# Shaping a nanobody against a nickel superoxide dismutase maturation protease

The target is the nickel-type superoxide dismutase maturation protease from Cyanophyceae.

Target sequence, possibly a single domain: MVLWLLRQRRRFRVVGASMLPLLEPGVEVLIDPSAYRQQRPQPGDLVVADHPRQPGLLLIKWVVYVDADGCFLQGLNAMESTDSRKFGLVPWAGLVGQVVCRLP

Starting nanobody, numbered sequentially like the target: QVQLVETGGGLVQAGGSLRLSCAASGNTSSITIMGWFRQAPGKQRELVAAIASDGNTLYADSVKGRFTISRDNTKGSVYLQMNSLKPEDTAVYYCAAFGTSPSGILLKYWGRGTQVTVSS

Here is the predicted structure of the unmutated complex.
């Protein structure tokens, strides 16, 4: 059971400085890709999402707010983050999953 | 194991100012970010401002230039100075704290909230 639960998580390596100091570049996180199948993200969640204008580019950002069409994402390190301030809301279909922990 | 207590809310006229305070107690060693979220009637909670342990700050666009977040490292308290208040700033304001446990688990704590009401 525990190993099966771990296999339902996906790993992502943080690239860039947008989530400093919470997540430094090179650290890996685990995400739950099922977190948002039956519920919306909440402000304060940390998520991995597809860039709405660059298919295949993955982002890791903090949920600032949500509305009917999707969520507004920002990095914690505003000077080093390209996020919804530049590209707008991330649609629901663009959410890959919720970050649940960082790996050592 | 972390408790957050907000103070400083109240009623204020548009254009006025308020200062919110958040005191953290308990085992705060794993907390790297503290901040303020708000929830207006009929709306979802939204981030207002956050401050990291390295001093880095983040603001929602709607409050940038009007609100200032700060931290007293000796007390572990976080403050939100709210200037040029508008009726749309009316909400319950929640202190929040985030970090990682020694085992890597993402930690999230919420205060009970303090009401801010801005009248025209």
């Amino acid at each position: 059971m525990v190993l099966w639960l771990l296999r339902q998580r996906r790993r992502f390596r943080v690239v860039g400085a947008s989530m400093l100091p919470l997540l430094e570049p090179g650290v890996e996180v685990l995400i739950d890709p099922s977190a948002y199948r039956q519920q919306r993200p909440q402000p304060g969640d940390l998520v991995v999402a597809d860039h709405p204008r660059q298919p295949g580019l993955l982002l890791i950002k903090w949920v600032v707010y949500v509305d009917a069409d999707g969520c507004f994402l920002q990095g914690l390190n505003a000077m080093e983050s390209t996020d919804s301030r530049k590209f707008g809301l991330v649609p629901w279909a663009g959410l890959v999953g919720q970050v649940v922990c960082r790996l050592p | 194991q972390v408790q957050l207590v907000e103070t400083g809310g109240g009623l204020v006229q548009a254009g006025g100012s308020l200062r919110l305070s958040c005191a953290a107690s308990g085992n705060t060693s794993s907390i790297t970010i503290m901040g303020w979220f708000r929830q207006a009637p009929g709306k979802q909670r939204e981030l207002v401002a956050a401050i990291a342990s390295d001093g880095n700050t983040l603001y929602a666009d709607s409050v940038k230039g009007r609100f200032t977040i700060s931290r007293d490292n000796t007390k572990g308290s976080v403050y939100l100075q709210m200037n040029s208040l508008k009726p749309e700033d009316t909400a319950v304001y929640y202190c929040a704290a985030f970090g990682t446990s020694p085992s890597g688990i993402l930690l999230k704590y919420w205060g009970r909230g303090t009401q801010v009401t801005v009248s025209s």

All structures and binding outcomes described here are computed predictions, not measurements.

## CDR2 and the target loops around P21 and N77

The first variant makes the substitution N56T in the binder's CDR2, where N56 hydrogen-bonds to target N77. Predicted affinity after N56T is essentially unchanged, so the starting design remains the current lead. T56 only grazes target L76 and N77, which suggests that the lost hydrogen bond contributes little.

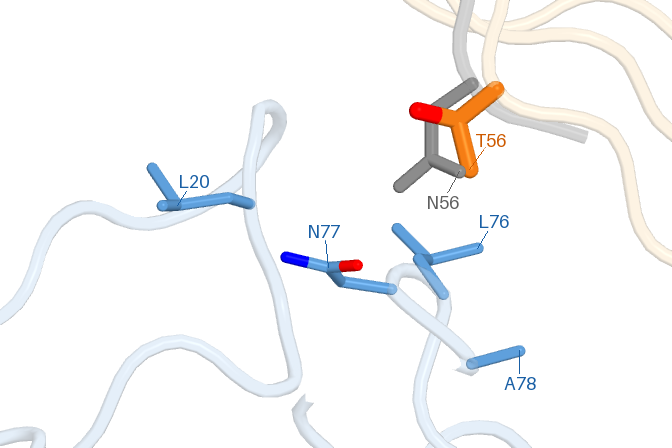
N56T beside target L20, L76, N77 and A78, with the old side chain gray, the new one orange and target residues blue. Each close-up shows one of several predicted models, with close polar atoms joined by dashes; a bond that most other predictions lack is treated as absent in the text.

Next door, T57W replaces a threonine that has no stable contact with the target. Computed affinity comes out flat, and T57 stays. Even tryptophan only brushes target L76 and A78, so this position probably offers little surface to bury.

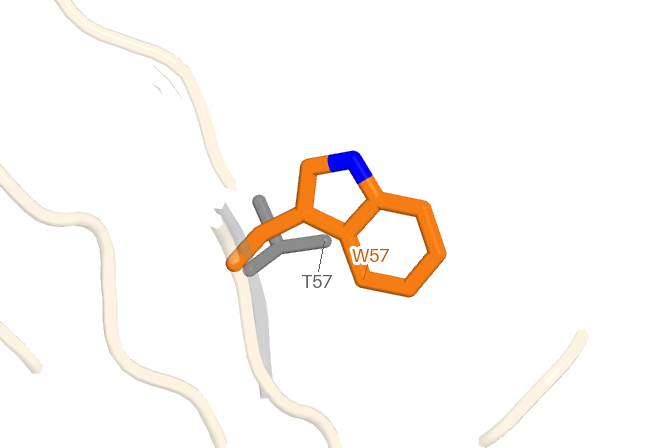
T57W, with no target residue near enough to be drawn.

S53T adds a methyl group to a serine at the fringe of target P21. With S53T in place, modelled binding stays level, and the substitution is dropped. Threonine meets the proline just as lightly, apparently gaining no useful packing.

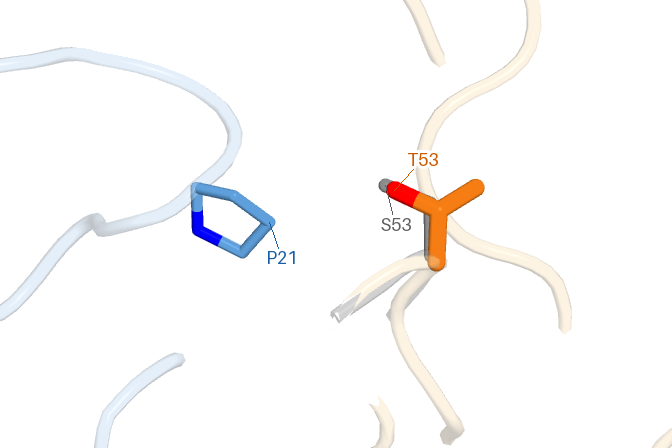
S53T beside target P21.

A52S puts a hydroxyl on an alanine that rests against target P21. Predicted affinity afterwards is about the same, and A52 stays. Serine preserves the contact, so either small side chain seems to fit.

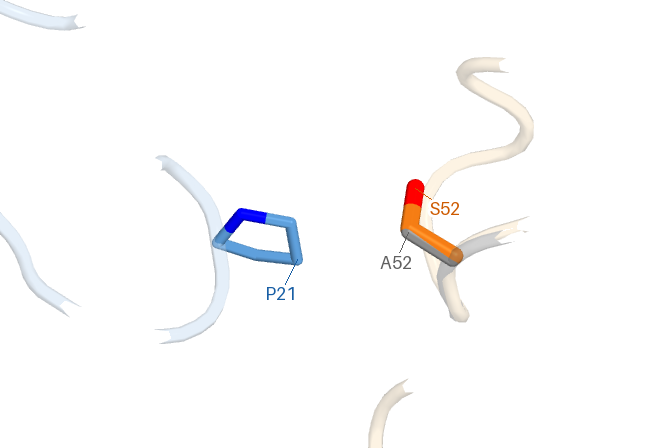
A52S beside target P21.

## CDR3 and the target strand from V99 to R102

L106F changes a CDR3 leucine that lies against target V99 and V100. Computed affinity goes up, and this variant becomes the current lead. F106 keeps both contacts, adds target L22, L23, L46, C101 and R102, and forms a backbone-to-backbone hydrogen bond with target V100. Elsewhere, binder Q44 loses touch with target V66. The larger ring probably fills this mostly hydrophobic patch better. A side chain can influence a backbone bond only indirectly, perhaps here by seating the loop against the strand.

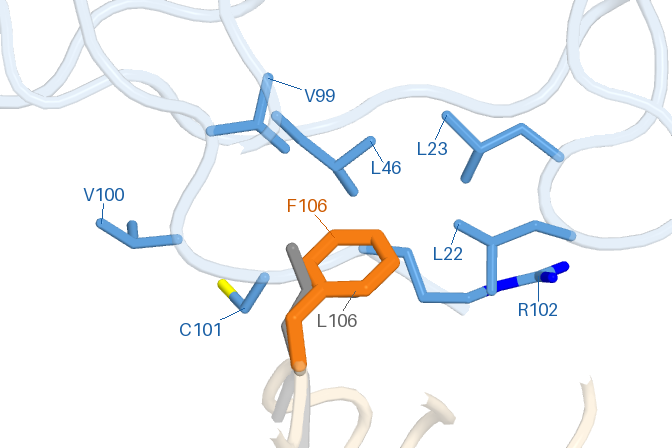
L106F among target L22, L23, L46 and V99 to R102.

## CDR1 and CDR2 around target P21, W62 and L76

The next variant combines T32H, I33Y, D54V and N56W. In CDR1, T32 touches target P21 and L22, while I33 touches target L22, W62 and L76. In CDR2, D54 rests on target P21 and N56 hydrogen-bonds to target N77. With all four in place, modelled binding falls sharply, and none is kept.

H32 retains only target L22. Y33 hydrogen-bonds to the backbone of target L20 and contacts P21 and L76, giving up L22 and W62. V54 stays on target P21, and W56 lies against target L20 and N77. Three larger rings may be too much bulk beside these loops, but the loss cannot be assigned to one substitution.

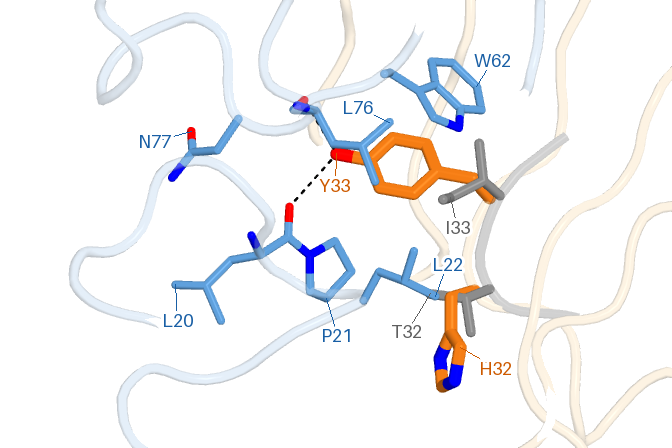
I33Y and T32H with target L20, P21, L22, W62, L76 and N77.

D54W changes only the aspartate that rests on target P21. Predicted affinity after D54W is reduced, so the current lead stands. W54 covers target L20 and P21, and binder Q44 regains target V66, but binder T32 loses target L22 and binder N56 loses its bond to target N77. The bulky indole may nudge the neighbouring loops out of position. The broken bond alone is an unlikely cause, since N56T also removes it.

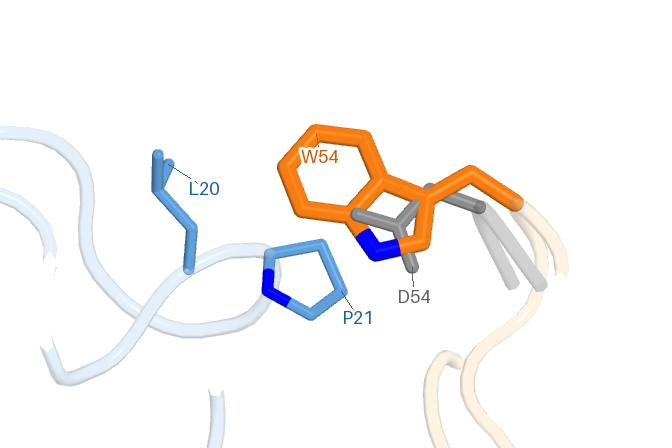
D54W beside target L20 and P21.

L58Q exchanges a CDR2 leucine, packed against target Q74 and L76, for an amide of similar size. Computed affinity is up, and L58Q joins L106F in the current lead. Q58 lies against target W62 and hydrogen-bonds to target W62 and Q74 and to the backbone of G75 and L76. Binder Q44 also recovers its contact with target V66. An amide can both donate and accept hydrogen bonds, so it probably satisfies polar groups that leucine can only cover.

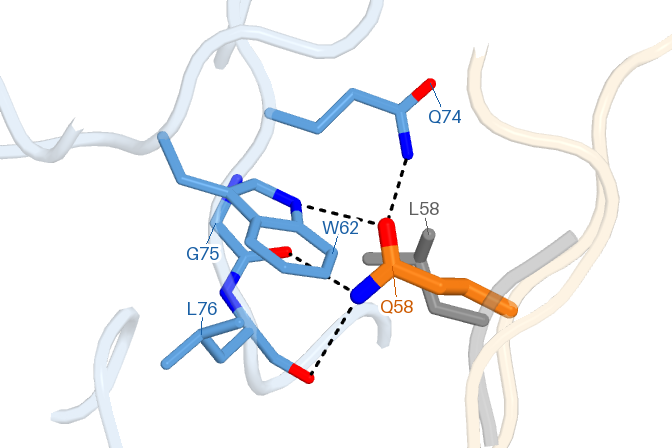
L58Q among target W62, Q74, G75 and L76.

D54T replaces the aspartate on target P21 with a small, neutral residue. With D54T in place, modelled binding holds level, and D54 stays. T54 still meets the proline, although binder T32 loses target P21 and L22. The negative charge appears dispensable, and the comparison with D54W suggests that size matters more.

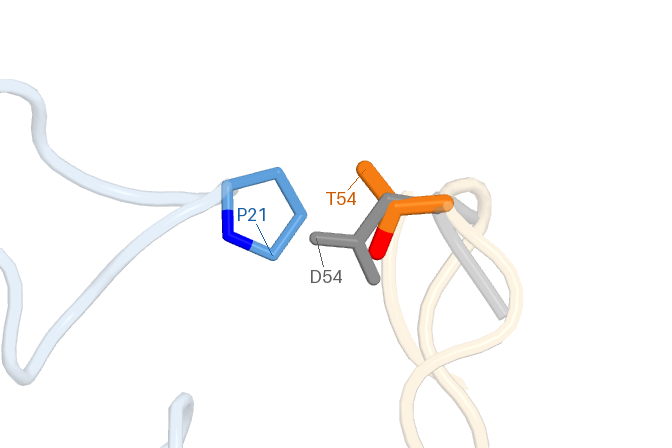
D54T beside target P21.

## CDR3 between target R102 and W62

G104L gives a side chain to a CDR3 glycine whose backbone hydrogen-bonds to that of target R102. Predicted affinity after G104L is unchanged, and the glycine stays. L104 preserves the bond and adds contacts with target R102, L103 and P104. Packing at the end of the target chain may be worth little, or may be offset by the loss of glycine's backbone freedom.

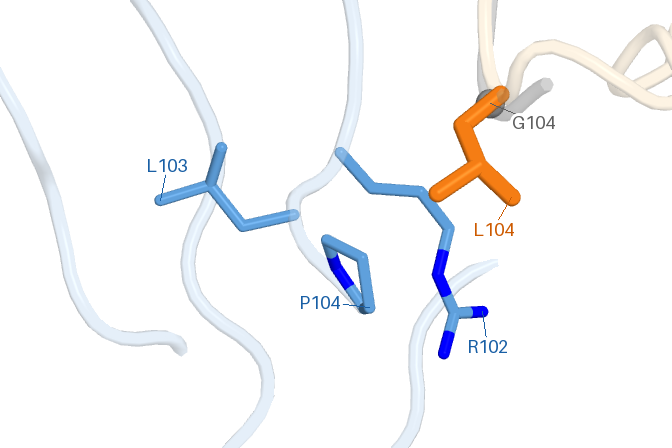
G104L beside target R102, L103 and P104.

G104I puts leucine's isomer in place of the same glycine, opposite target R102. Computed affinity is sharply down, and the variant is discarded. I104 keeps the backbone bond and packs only against target R102, which binder T100 no longer touches. Because leucine is tolerated, size alone is a poor explanation. Isoleucine branches at the beta carbon, close to the backbone, and may distort the loop.

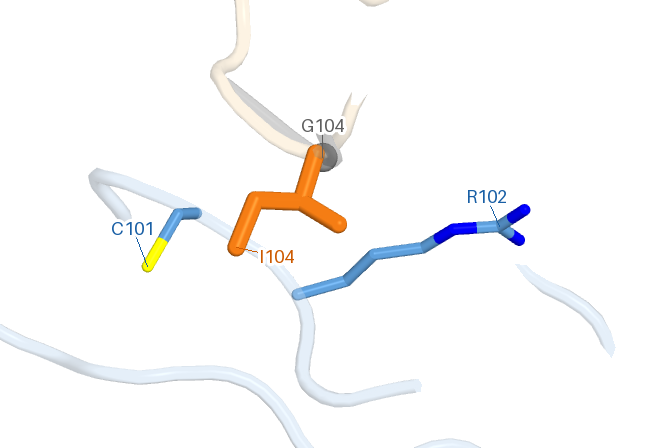
G104I beside target C101 and R102.

T32I, T100I, I105D and F106L come together. Beforehand, binder T32 touches target P21 and L22, T100 touches target R102, I105 grazes target V100 and C101, and F106 spans the hydrophobic patch. With these four in place, modelled binding stays level, and the current lead stands.

I32 keeps the same partners, I100 adds target L22, and D105 only brushes target C101. L106 retreats to target L46, V99 and V100 and lacks the backbone bond. I100 may compensate by covering target L22 as the phenylalanine leaves, though this variant cannot separate the effects.

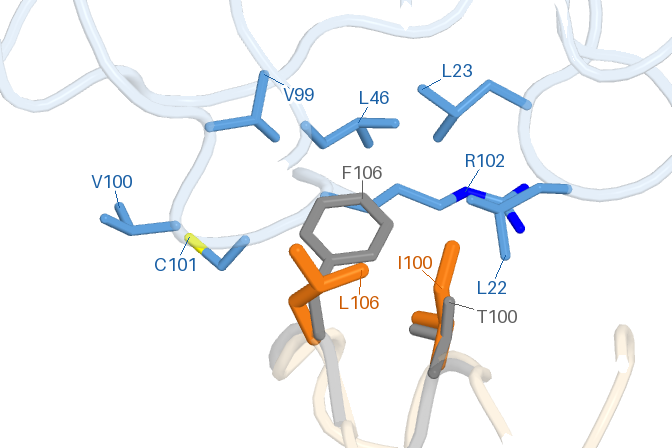
F106L and T100I with target L22, L23, L46 and V99 to R102.

Another combination is I33R, S53G, G104F and F106L. In the current lead, I33 touches target W62 and L76, S53 grazes target P21, G104 bonds to target R102, and F106 fills the patch around target V100. Predicted affinity after these substitutions is greatly reduced, and none is kept. The binder cannot be placed reliably, so there are no new contacts to explain the result. A charged arginine facing hydrophobic residues is one plausible, unproven cause.

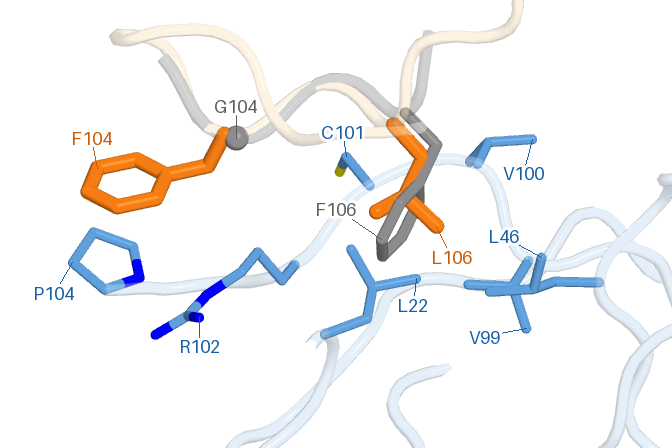
F106L and G104F with target L22, L46, V99 to R102 and P104.

F98M replaces a CDR3 ring that lies against target G44 and W62. Computed affinity is flat, and F98 stays. M98 keeps target W62 and trades G44 for L46, while binder K108 gains a hydrogen bond to the backbone of target P43. A flexible hydrophobic chain seems able to stand in for the aromatic ring.

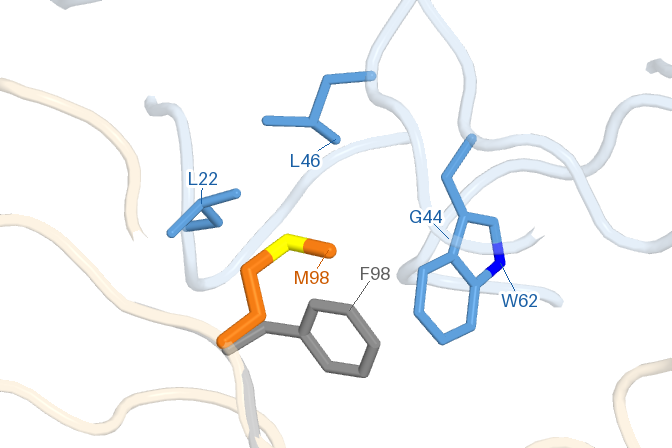
F98M among target L22, G44, L46 and W62.

The next variant carries D54N, F98L, T100I and F106I. Binder D54 starts on target P21, F98 on target G44 and W62, T100 on target R102, and F106 across the patch around target V100. With these in place, modelled binding rises, and all four enter the current lead.

N54 stays on target P21. L98 reaches target L22, L46, W62 and L76, and I100 spans target L22 and R102. I106 touches target L46, V99, V100 and C101 and preserves the backbone bond to V100. The three aliphatic side chains may share the hydrophobic surface better than two rings and a threonine, but the gain belongs to the whole set.

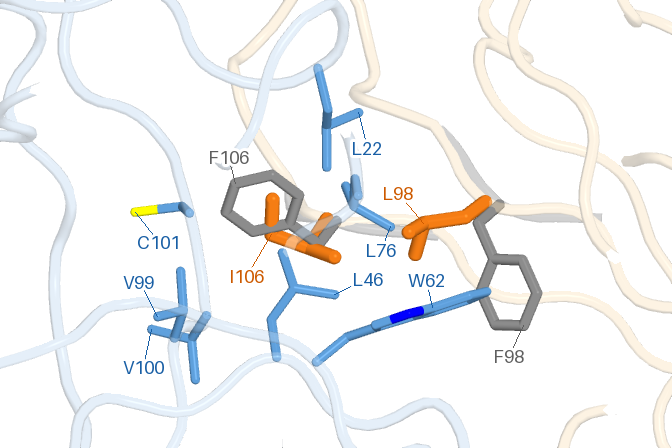
F106I and F98L with target L22, L46, W62, L76 and V99 to C101.

## The CDR2 rim and the CDR3 patch

N56Y puts an aromatic ring where the binder's asparagine hydrogen-bonds to target N77. Predicted affinity after N56Y is about the same, and N56 stays. Y56 leans on target N77 without the bond. As with N56T, that bond appears optional, perhaps because water can replace it.

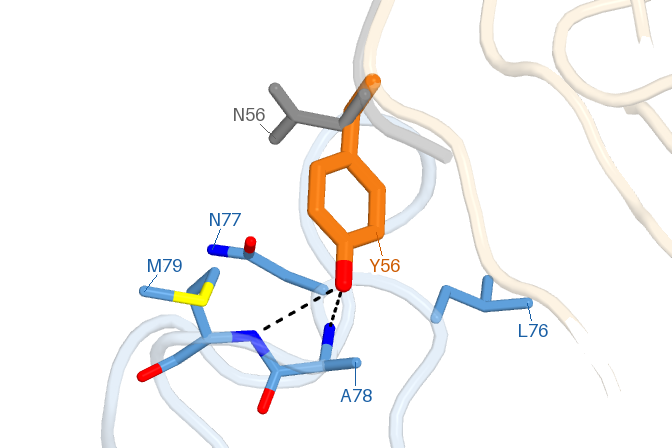
N56Y beside target L76, N77, A78 and M79.

S53I, T57R, S103L and I106F are made together. Binder S53, T57 and S103 only skim target P21, A78 and R102, respectively, while I106 sits against target L46 and V99 to C101. Computed affinity is down, and the current lead stands.

I53 still only skims target P21, and R57 and L103 make no lasting contact. F106 keeps the backbone bond and adds target L22, L23, V29 and R102. However, binder F37 loses target G44, L98 loses target L76, and I100 loses target R102. The ring that helped earlier may now compete with L98 and I100 for space, although the other three substitutions could also be responsible.

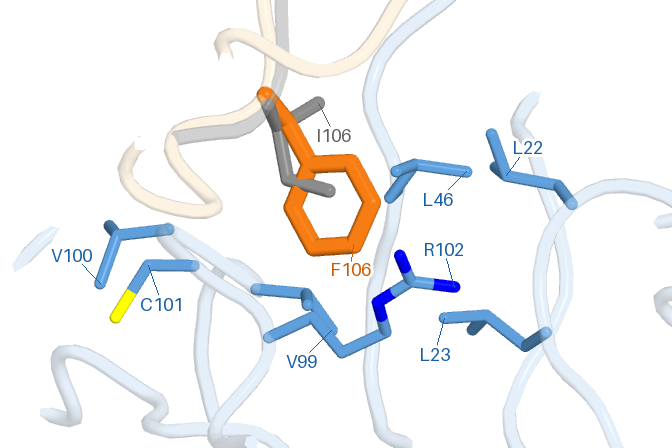
I106F among target L22, L23, L46 and V99 to R102.

## The whole interface

The best design carries D54N, L58Q, F98L, T100I and L106I relative to the start, and its predicted binding is far better.

Final sequence: QVQLVETGGGLVQAGGSLRLSCAASGNTSSITIMGWFRQAPGKQRELVAAIASNGNTQYADSVKGRFTISRDNTKGSVYLQMNSLKPEDTAVYYCAALGISPSGIILKYWGRGTQVTVSS

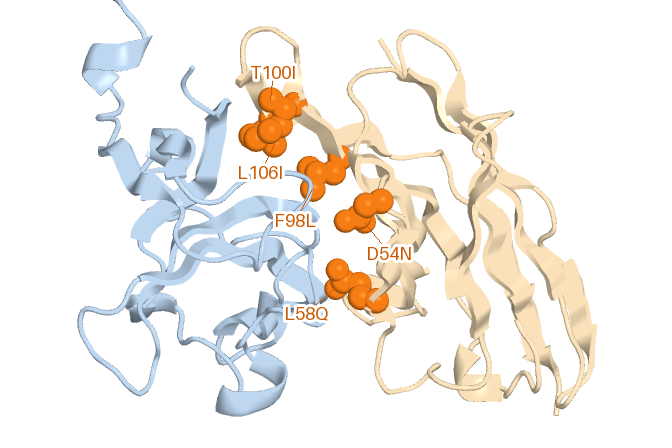
The final complex, with the target pale blue, the binder pale orange and the side chains that differ from the start as orange spheres.

The predictions favor hydrophobic side chains at binder positions 98, 100 and 106 that jointly cover target L22, L46, W62, L76 and the strand from V99 to R102. Leucine, isoleucine and isoleucine, respectively, make the best set tried. Beside this patch they favor glutamine at binder position 58, hydrogen-bonding to target W62 and Q74 to L76.

The best design also has backbone bonds from binder L47, G104 and I106 to target V64, R102 and V100, respectively. It retains binder I33 against target L76, F37 against target P43, G44 and W62, and the salt bridge from binder K108 to target D45, though no variant tests these three alone.

Single substitutions at binder positions 52, 53, 56 and 57 bring no predicted gain. The predictions favor a small residue at binder position 54 over tryptophan, and glycine or leucine at 104 over isoleucine. Less certainly, they discourage tyrosine or arginine at 33, each seen only in a combination that fares badly. Throughout, they favor side chains that fit alongside their neighbours over those that simply touch more of the target.